The target is a putative quinol monooxygenase from Stappia.

Target sequence: MTARPVPAPSPIPVEAPLPYTLVNIFTPTGGTADRLLDVQMQEMARMNEAAAEAGWLGNEVYWASDSSCLVVITRFTDAMAAANWRATPDFAAHLERIAPLIARVDSIPVELIASHSAQRG

Starting nanobody, numbered sequentially along the chain: QVQLQESGGGLVQAGGSLRLSCAASAAWLDFDNVGWYRQAPGKERAAAAAATSDGNANAADSVKGRFTISRDNAKNTVYLQMNSLKPEDTAVYYCAAFYLNNVLKMYWGQGTQVTVSS

In silico complex, binder last:
């Protein structure tokens, strides 16, 4: 009797290019944290269709547990899609709207090195 | 205010090579992303090649293997090496730079014409 193979984590398709992933860490200007979150939500609603057309795959938005920053993990079909999106008028307008609300942005391209899942029967 | 100026465009025969240069009035090391964009007649401007601050470089599928972006920090210049040029590469080429520490802004050059003849 052979052991059942361990299920793989939700795989990233081997034949498709891996998503281009950015971890963006936004530090709000003093007193602007709630407004930054509100503007982020409004801007995603405004830009969603145009961004998707340009190859944006979506994002996940988190507060740091100590409330010090907004973490936005964003994915594109590839780095060139991100470069094309950054050159659009919609993105330029986005930057103008958020820039007064943030003191700092750290934008970190990341590569998936491994994906581990708990193994439960 | 950052200013970018392209040079090196011109007329070249198909199969030839050309190197574009982009000089900046501020240090290139301060930008998170640099890139070359092109706009062919009747087309939207699109990214041809781009590099991030971590040193990764990428090119559009249509030019992959033929175009290479690079930086020369000592000369404060970004280059686009274009090899095996095709008539469909004919376009105005723009350099651009994105994010400078606390400044969320895209900076653009004036553009340089590249014309590839058959």
């Amino acid at each position: 009797m052979t052991a059942r193979p361990v299920p793989a984590p939700s795989p990233i398709p081997v034949e498709a290019p891996l998503p281009y992933t950015l971890v963006n860490i936004f530090t709000p200007t003093g007193g602007t944290a709630d407004r930054l979150l509100d503007v982020q939500m409004q801007e995603m609603a405004r830009m969603n269709e145009a961004a998707a057309e340009a190859g944006w795959l979506g994002n996940e938005v988190y507060w740091a547990s100590d409330s010090s920053c907004l973490v936005v993990i964003t994915r594109f079909t590839d780095a060139m899609a991100a470069a094309n999106w950054r050159a659009t008028p919609d993105f330029a307008a986005h930057l103008e709207r958020i820039a007064p609300l943030i003191a700092r942005v750290d934008s970190i391209p990341v590569e998936l090195i491994a994906s581990h899942s708990a193994q439960r029967g | 205010q950052v200013q970018l100026q392209e040079s090196g465009g011109g007329l070249v025969q198909a199969g030839g090579s050309l190197r574009l240069s982009c000089a900046a009035s501020a240090a290139w090391l301060d930008f998170d992303n640099v890139g070359w964009y092109r706009q062919a007649p009747g087309k939207e401007r699109a990214a041809a090649a781009a590099a991030t601050s971590d040193g990764n470089a990428n090119a559009a599928d249509s030019v992959k293997g033929r175009f290479t972006i690079s930086r020369d920090n000592a000369k404060n210049t970004v280059y686009l090496q274009m090899n095996s040029l095709k008539p469909e590469d004919t376009a105005v080429y723009y350099c651009a730079a994105f994010y400078l520490n606390n400044v969320l802004k895209m900076y653009w050059g004036q553009g340089t014409q590249v014309t590839v003849s058959s």

All structures and binding outcomes here come from prediction, and none has been measured.

Q: Is Phe98→Met in the binder expected to enhance or reduce affinity?

A: It is expected to enhance it. In CDR3, Phe98 packs against the target's helical residues Arg86, Phe91 and Leu95, while Met keeps only the last two. The contacts alone do not explain the gain, though a flexible hydrophobic chain may fit here more easily than a rigid ring. This design becomes the parent, the best so far and the basis for the next step.

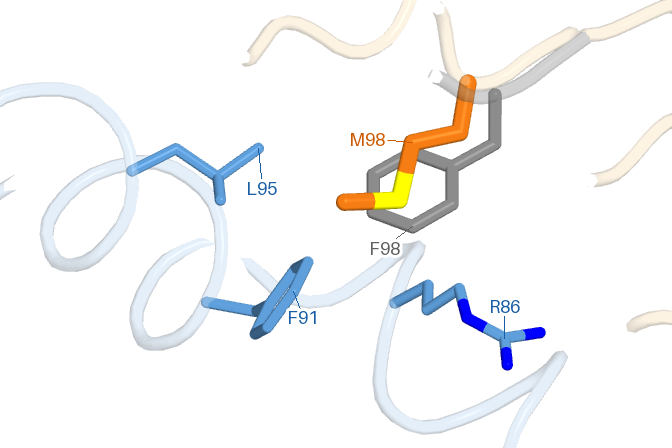
Phe98→Met beside the target's Arg86, Phe91 and Leu95, with the old side chain gray, the new one orange and target residues blue. Only one of the repeated predictions is pictured each time, with dashes for its possible hydrogen bonds; a bond that most other predictions lack is treated as absent in the text.

Q: If Asp54→Trp/Ala59→Leu/Asn101→Met went into the binder, would the complex be more or less stable?

A: Less stable, by prediction. In CDR2, Asp54 only grazes the target's Pro109, whereas Trp lies against both Ile108 and Pro109. Position 59 still just brushes the target's Met80, and position 101 in CDR3 has no steady partner either way. The binder's framework Ala47 loses its packing on the target's Ala83, but no single substitution can be blamed.

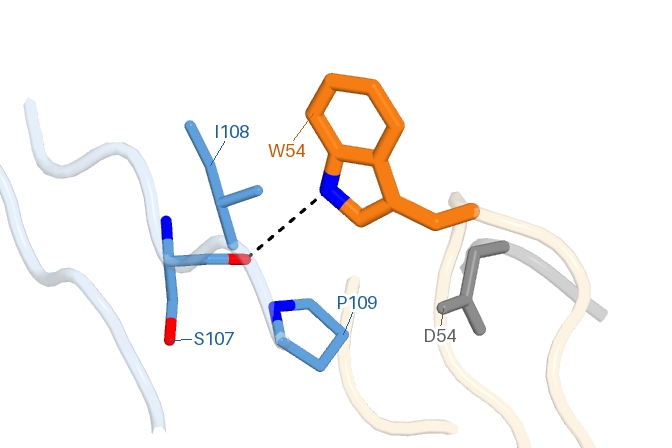
Asp54→Trp with the target's Ser107, Ile108 and Pro109.

Q: How is Asn33→Arg expected to bind relative to the parent?

A: Binding is likely much impaired. Asn33 in CDR1 sits at the edge of the target's Arg86. The new Arg hydrogen-bonds to the target's Ser107, including its backbone, but brings two positive charges together, and the binder shifts. Repulsion and added bulk probably outweigh the new bonds.

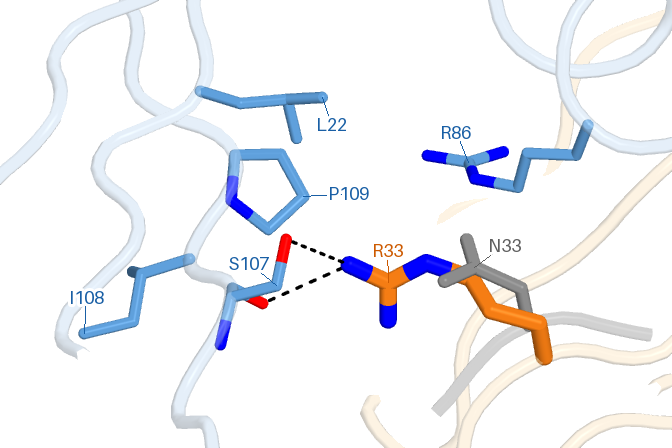
Asn33→Arg among the target's Leu22, Arg86, Ser107, Ile108 and Pro109.

Q: Should Thr52→Ser raise or lower affinity?

A: It is expected to lower it. Thr52 in CDR2 rests on Pro109 in a target strand, and Ser makes no lasting contact. Ser keeps the hydroxyl but lacks the methyl group, which suggests that this methyl supplies useful packing against the proline ring.

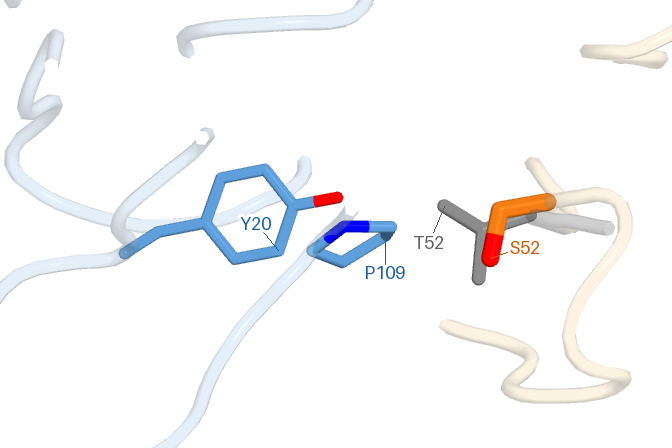
Thr52→Ser near the target's Tyr20 and Pro109.

Q: Would Asn58→Leu make the complex more or less stable?

A: The prediction is less stable. Both side chains at this CDR2 position pack against the target's helical Ala79 and Met80, so the more hydrophobic Leu finds no new partner. The binder's Ala47 also loses contact with the target's Ala83, perhaps because the fit along the helix is disturbed.

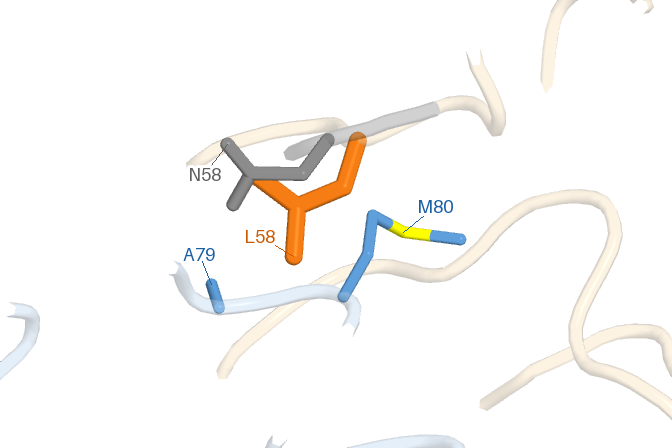
Asn58→Leu beside the target's Ala79 and Met80.

Q: What binding outcome is expected for Met106→Phe against the parent?

A: Binding is likely impaired. Met106 in CDR3 leans on the target's Arg86, and Phe reaches Ala87 as well. The binder's Asn102 gains packing with the target's Ala103, but Met98 comes away from the target's Phe91. That hydrophobic contact may be worth more than the additions.

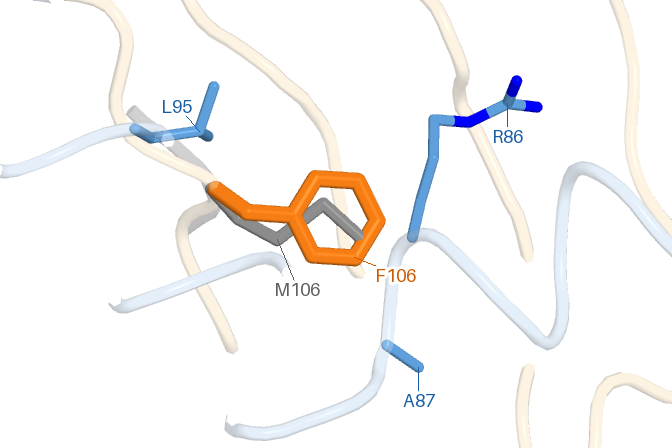
Met106→Phe with the target's Arg86, Ala87 and Leu95.

Q: Is Asn33→Leu/Ala50→Thr/Thr52→Ala expected to enhance or reduce affinity?

A: It is expected to reduce it sharply. Leu33 stays marginal to the target's Arg86, as does Thr50 in CDR2 to Met80 and Ala83, while Ala52 gives up the contact with Pro109. The binder shifts, separating its Met98 from the target's Phe91 and its Leu104 from the target's Ile98. The loss at 52 echoes the Ser result, though all three substitutions may contribute.

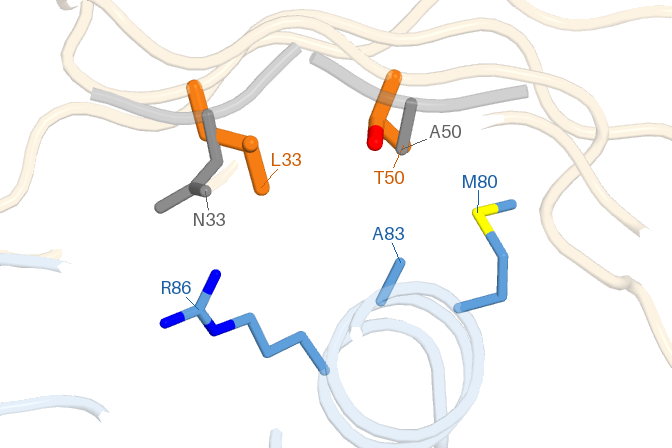
Asn33→Leu/Ala50→Thr near the target's Met80, Ala83 and Arg86.

Q: With Asn33→Leu/Asp54→Ala/Leu100→Phe, would the complex be more or less stable?

A: Far less stable, by prediction. The original residues touch the target only lightly: Asn33 at Arg86, Asp54 at Pro109, and Leu100 of CDR3 at Val105 and Ser107. The variant cannot be placed reliably on the target, so there are no new contacts to explain the result.

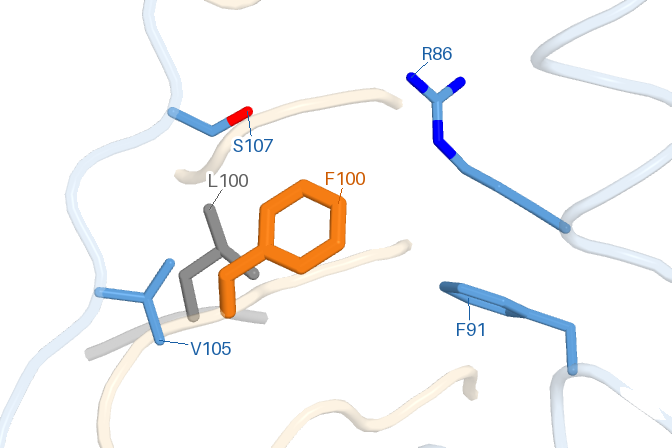
Leu100→Phe, with the variant laid onto the parent's pose, near the target's Arg86, Phe91, Val105 and Ser107.

Q: How should Asn101→Leu compare with the parent?

A: Binding is likely impaired. Neither side chain at this CDR3 position holds a steady contact, so the interface offers no explanation. Asn may support the shape of the loop, or suit an exposed position better than Leu.

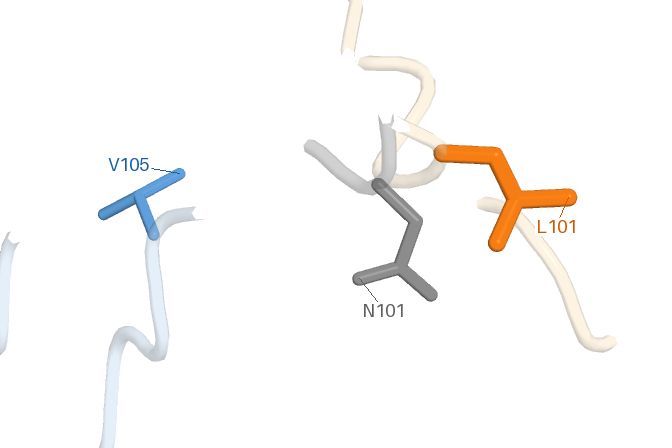
Asn101→Leu near the target's Val105.

Q: Is Ala50→Trp/Ala59→Val/Leu104→Phe expected to strengthen or weaken binding?

A: It is expected to weaken it greatly. In the parent, Ala50 skims the target's Met80 and Ala83, Ala59 skims Met80, and Leu104 in CDR3 fills a hydrophobic patch of Leu95, Ile98, Ala99 and Val105. The variant has no dependable binding position. Trp may be too large beside the helix, but this step does not isolate it.

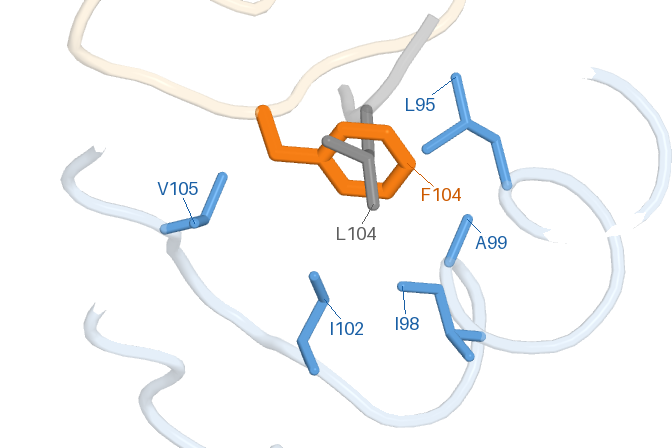
Leu104→Phe with the target's Leu95, Ile98, Ala99, Ile102 and Val105.

Q: If Asn33→Ile went in, would the complex gain or lose stability?

A: It is predicted to lose a great deal. Asn33 has only a glancing contact with the target's Arg86, yet this one substitution leaves the binder without a reliable placement. A branched hydrophobic side chain may fit poorly beside that charged residue, or may alter CDR1.

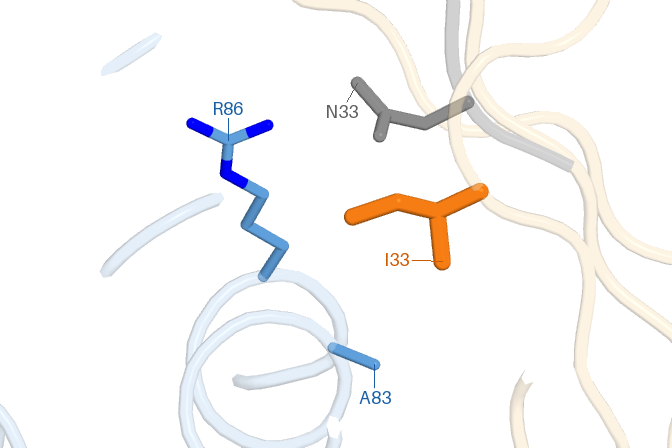
Asn33→Ile beside the target's Ala83 and Arg86.

Q: What is the expected outcome of Asn33→Tyr relative to the parent?

A: Binding is likely impaired, though less than with Arg or Ile. Tyr packs against the target's Ala83 and Arg86, which is more contact than Asn makes. Even so, the single substitutions together suggest that this position takes larger or greasier side chains poorly.

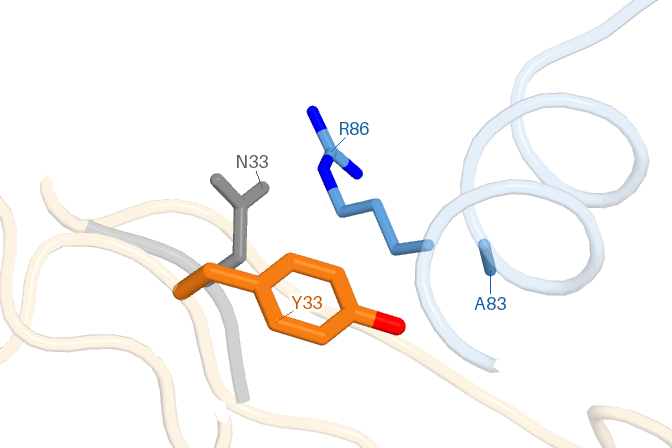
Asn33→Tyr beside the target's Ala83 and Arg86.

Q: Should Asn58→Thr/Ala59→Trp/Leu104→Ser enhance or reduce affinity?

A: It is expected to reduce it strongly. Thr58 keeps the contacts with the target's Ala79 and Met80, and Trp59 still hardly reaches Met80. Ser104 withdraws from the hydrophobic patch and only brushes Leu95 and Ala99, although the binder's Val103 now meets the target's Val105. Leaving that patch to a small polar residue is a plausible cause, but it is not tested alone.

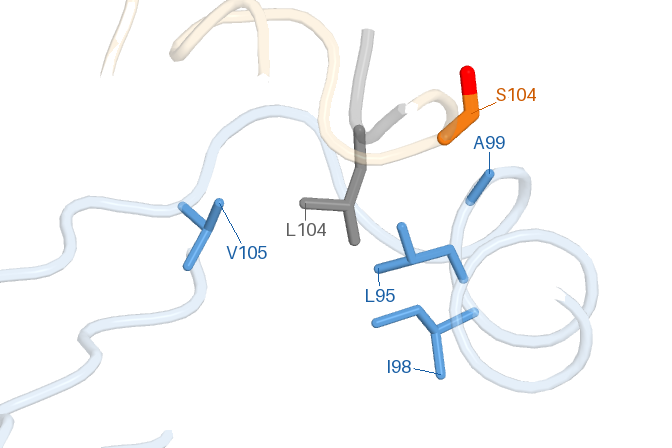
Leu104→Ser with the target's Leu95, Ile98, Ala99 and Val105.

Q: Would Leu104→Ile leave the complex more or less stable?

A: About equally stable, by prediction. Ile keeps the target's Ala99 and Val105 but trades Leu95 and Ile98 for Ile102 and Arg104. Backbone hydrogen bonds form from the binder's Leu100 and Asn102 to the target's Val105 and Ala103, respectively. Gains along the strand appear to balance losses on the helix, and the parent keeps Leu.

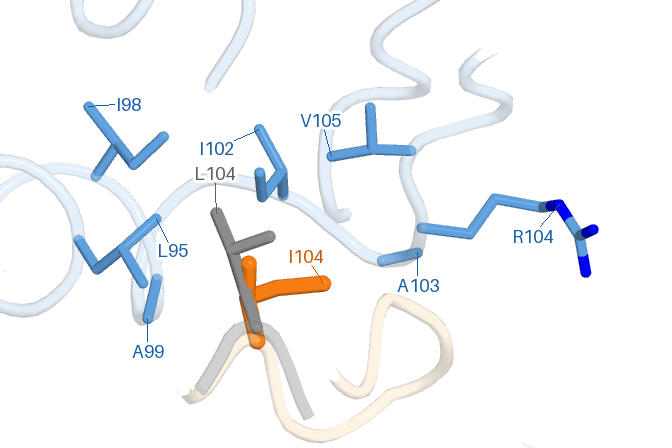
Leu104→Ile among the target's Leu95, Ile98, Ala99, Ile102, Ala103, Arg104 and Val105.

Q: How is Asn33→Ser/Asp54→Tyr/Leu104→Phe expected to compare with the parent?

A: Binding is likely improved, and this becomes the parent. Ser33 remains at the fringe of the target's Arg86, Tyr54 covers Ile108 and Pro109, and Phe104 settles on Ala99 and Ile102. The binder's Asp32 gains a salt bridge to the target's Arg86, its Asn56 meets Pro109, and its Leu100 meets Leu95. Its Ala47 and Asn58 lose their packing on the target's Ala83 and Met80, respectively.

A small residue at 33 may leave room for the salt bridge, while a ring at 54 suits the nonpolar strand surface. The credit belongs to the set, since Trp54 and Phe104 each appear earlier in combinations that fare worse.

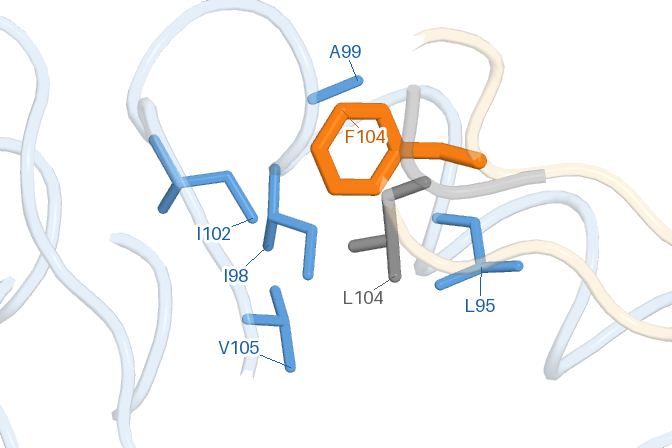
Leu104→Phe among the target's Leu95, Ile98, Ala99, Ile102 and Val105.

Q: Is Ser33→Met/Asn101→Glu/Phe104→Tyr expected to enhance or reduce affinity?

A: It is expected to reduce it sharply. Met33 reaches the target's Ala83, and Tyr104 adds Leu95 and Val105 to the contacts of Phe. However, Asn101 in this parent hydrogen-bonds to the backbone of the target's Val105, and Glu loses that bond. The binder's Leu100 also leaves the target's Leu95 and Val105. CDR3 seems less well seated, though the cause cannot be assigned to one substitution.

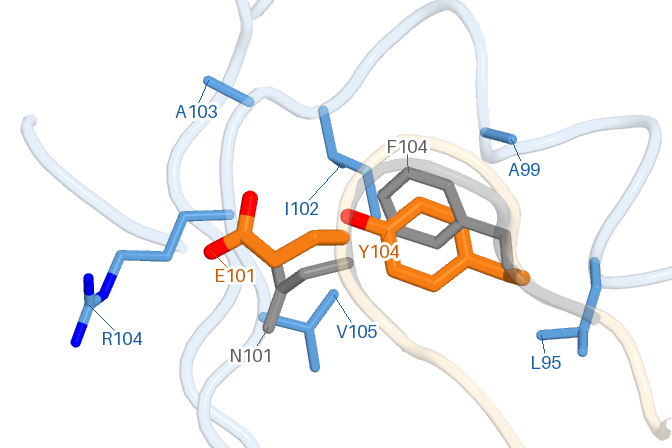
Phe104→Tyr/Asn101→Glu with the target's Leu95, Ala99, Ile102, Ala103, Arg104 and Val105.

Q: If Met98→Phe went into this parent, would the complex be more or less stable?

A: The prediction is less stable. Both residues now contact the target's Arg86, Phe91 and Leu95. With Phe, though, the binder loses the Asp32 salt bridge, the packing of Leu100 on the target's Leu95, and the Asn101 hydrogen bond. Met is thus favored in two backgrounds, possibly because its flexibility lets nearby residues settle.

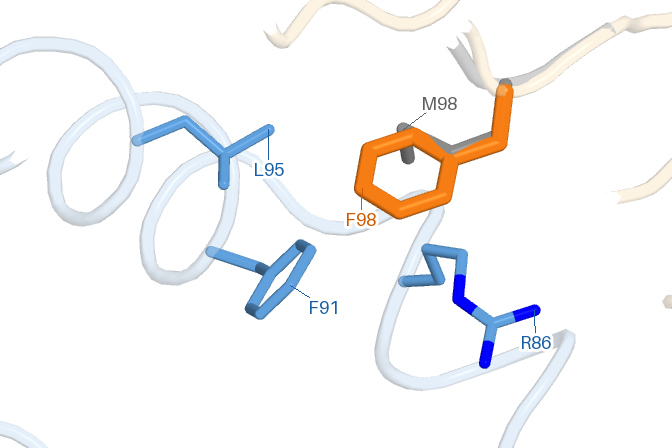
Met98→Phe beside the target's Arg86, Phe91 and Leu95.

Q: What binding outcome is expected for Tyr54→Leu?

A: Binding is likely much impaired. Tyr spans the target's Ile108 and Pro109, whereas Leu scarcely reaches Pro109. The binder's Asp32 salt bridge and Asn101 hydrogen bond disappear, as does Met98's contact with the target's Leu95. This isolates Tyr54 as important in this parent and suggests that its broad ring steadies the wider interface.

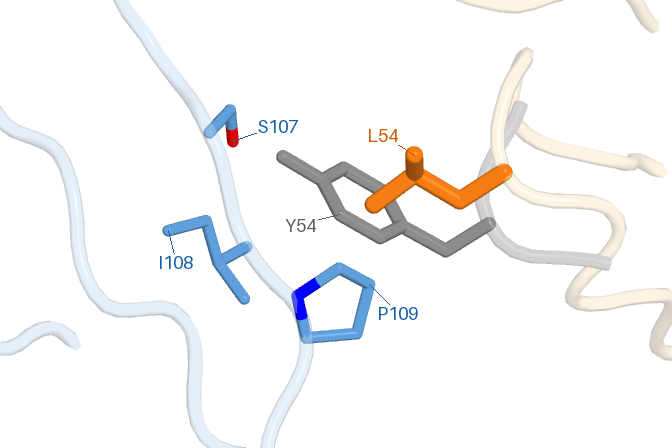
Tyr54→Leu with the target's Ser107, Ile108 and Pro109.

Q: Should Thr52→Arg/Tyr54→Asp/Asn101→Gly raise or lower affinity?

A: It is expected to lower it greatly. The binder sits differently on the target. Arg52 leaves the target's Pro109 to hydrogen-bond with the Ala87 backbone and pack on Ala92, and Asp54 has no steady partner. Gly101 bonds through its backbone to the target's Arg86, replacing the link to Val105. Removing three contacts with the strand together probably accounts for the move.

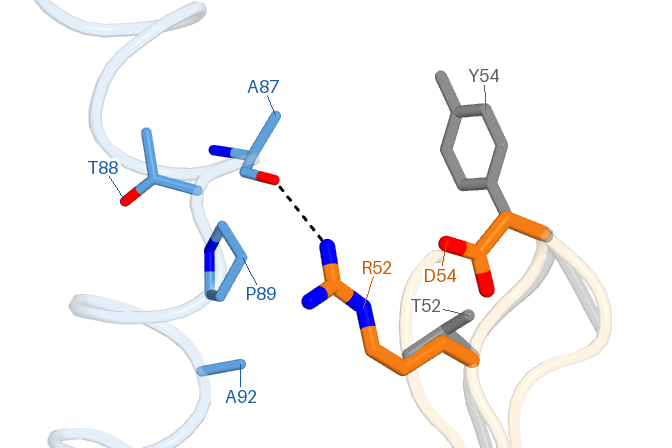
Thr52→Arg/Tyr54→Asp, with the old binder laid onto the new pose, near the target's Ala87, Thr88, Pro89 and Ala92.

The best design overall carries Asn33→Ser/Asp54→Tyr/Phe98→Met/Leu104→Phe. It is predicted to bind far better than the start, with a confidently modelled interface.

Final sequence: QVQLQESGGGLVQAGGSLRLSCAASAAWLDFDSVGWYRQAPGKERAAAAAATSYGNANAADSVKGRFTISRDNAKNTVYLQMNSLKPEDTAVYYCAAMYLNNVFKMYWGQGTQVTVSS

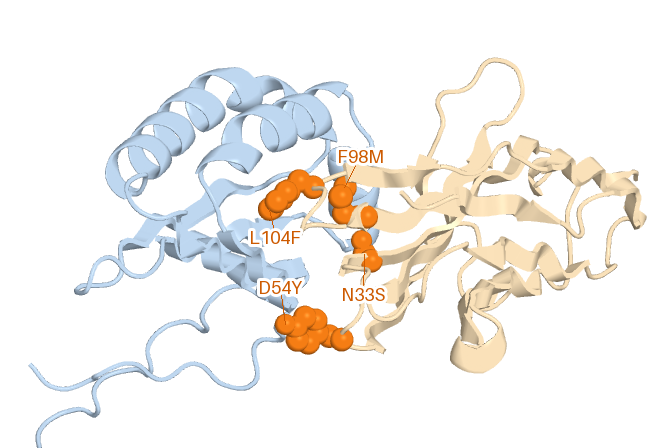
The whole final complex, with the target pale blue, the binder pale orange and side chains that differ from the start as orange spheres.

Q: What does this target want from a binder?

A: The predictions favor covering both its helices and the neighboring strand. On the strand, Ile108 and Pro109 suit an aromatic Tyr at binder position 54, with Thr52 and Asn56 also on the proline. The target's Val105 backbone takes a hydrogen bond from Asn101.

The target's Phe91, Leu95, Ala99 and Ile102 call for hydrophobic CDR3 residues: flexible Met at 98, Leu at 100 and a sizeable nonpolar side chain at 104. Its Arg86 pairs with the binder's Asp32, with small, polar Ser or Asn favored next door at 33. The framework residues Tyr37, Ala47 and Trp108, never varied here, hold the target's Ala83, Asn84 and Ala87.

The predictions disfavor positive charge or bulk at binder position 33, trimming Thr52 or Tyr54, Phe at 98 or 106, and Leu at 58 or 101. Extra contacts at one position often fail to help when established ones elsewhere are lost.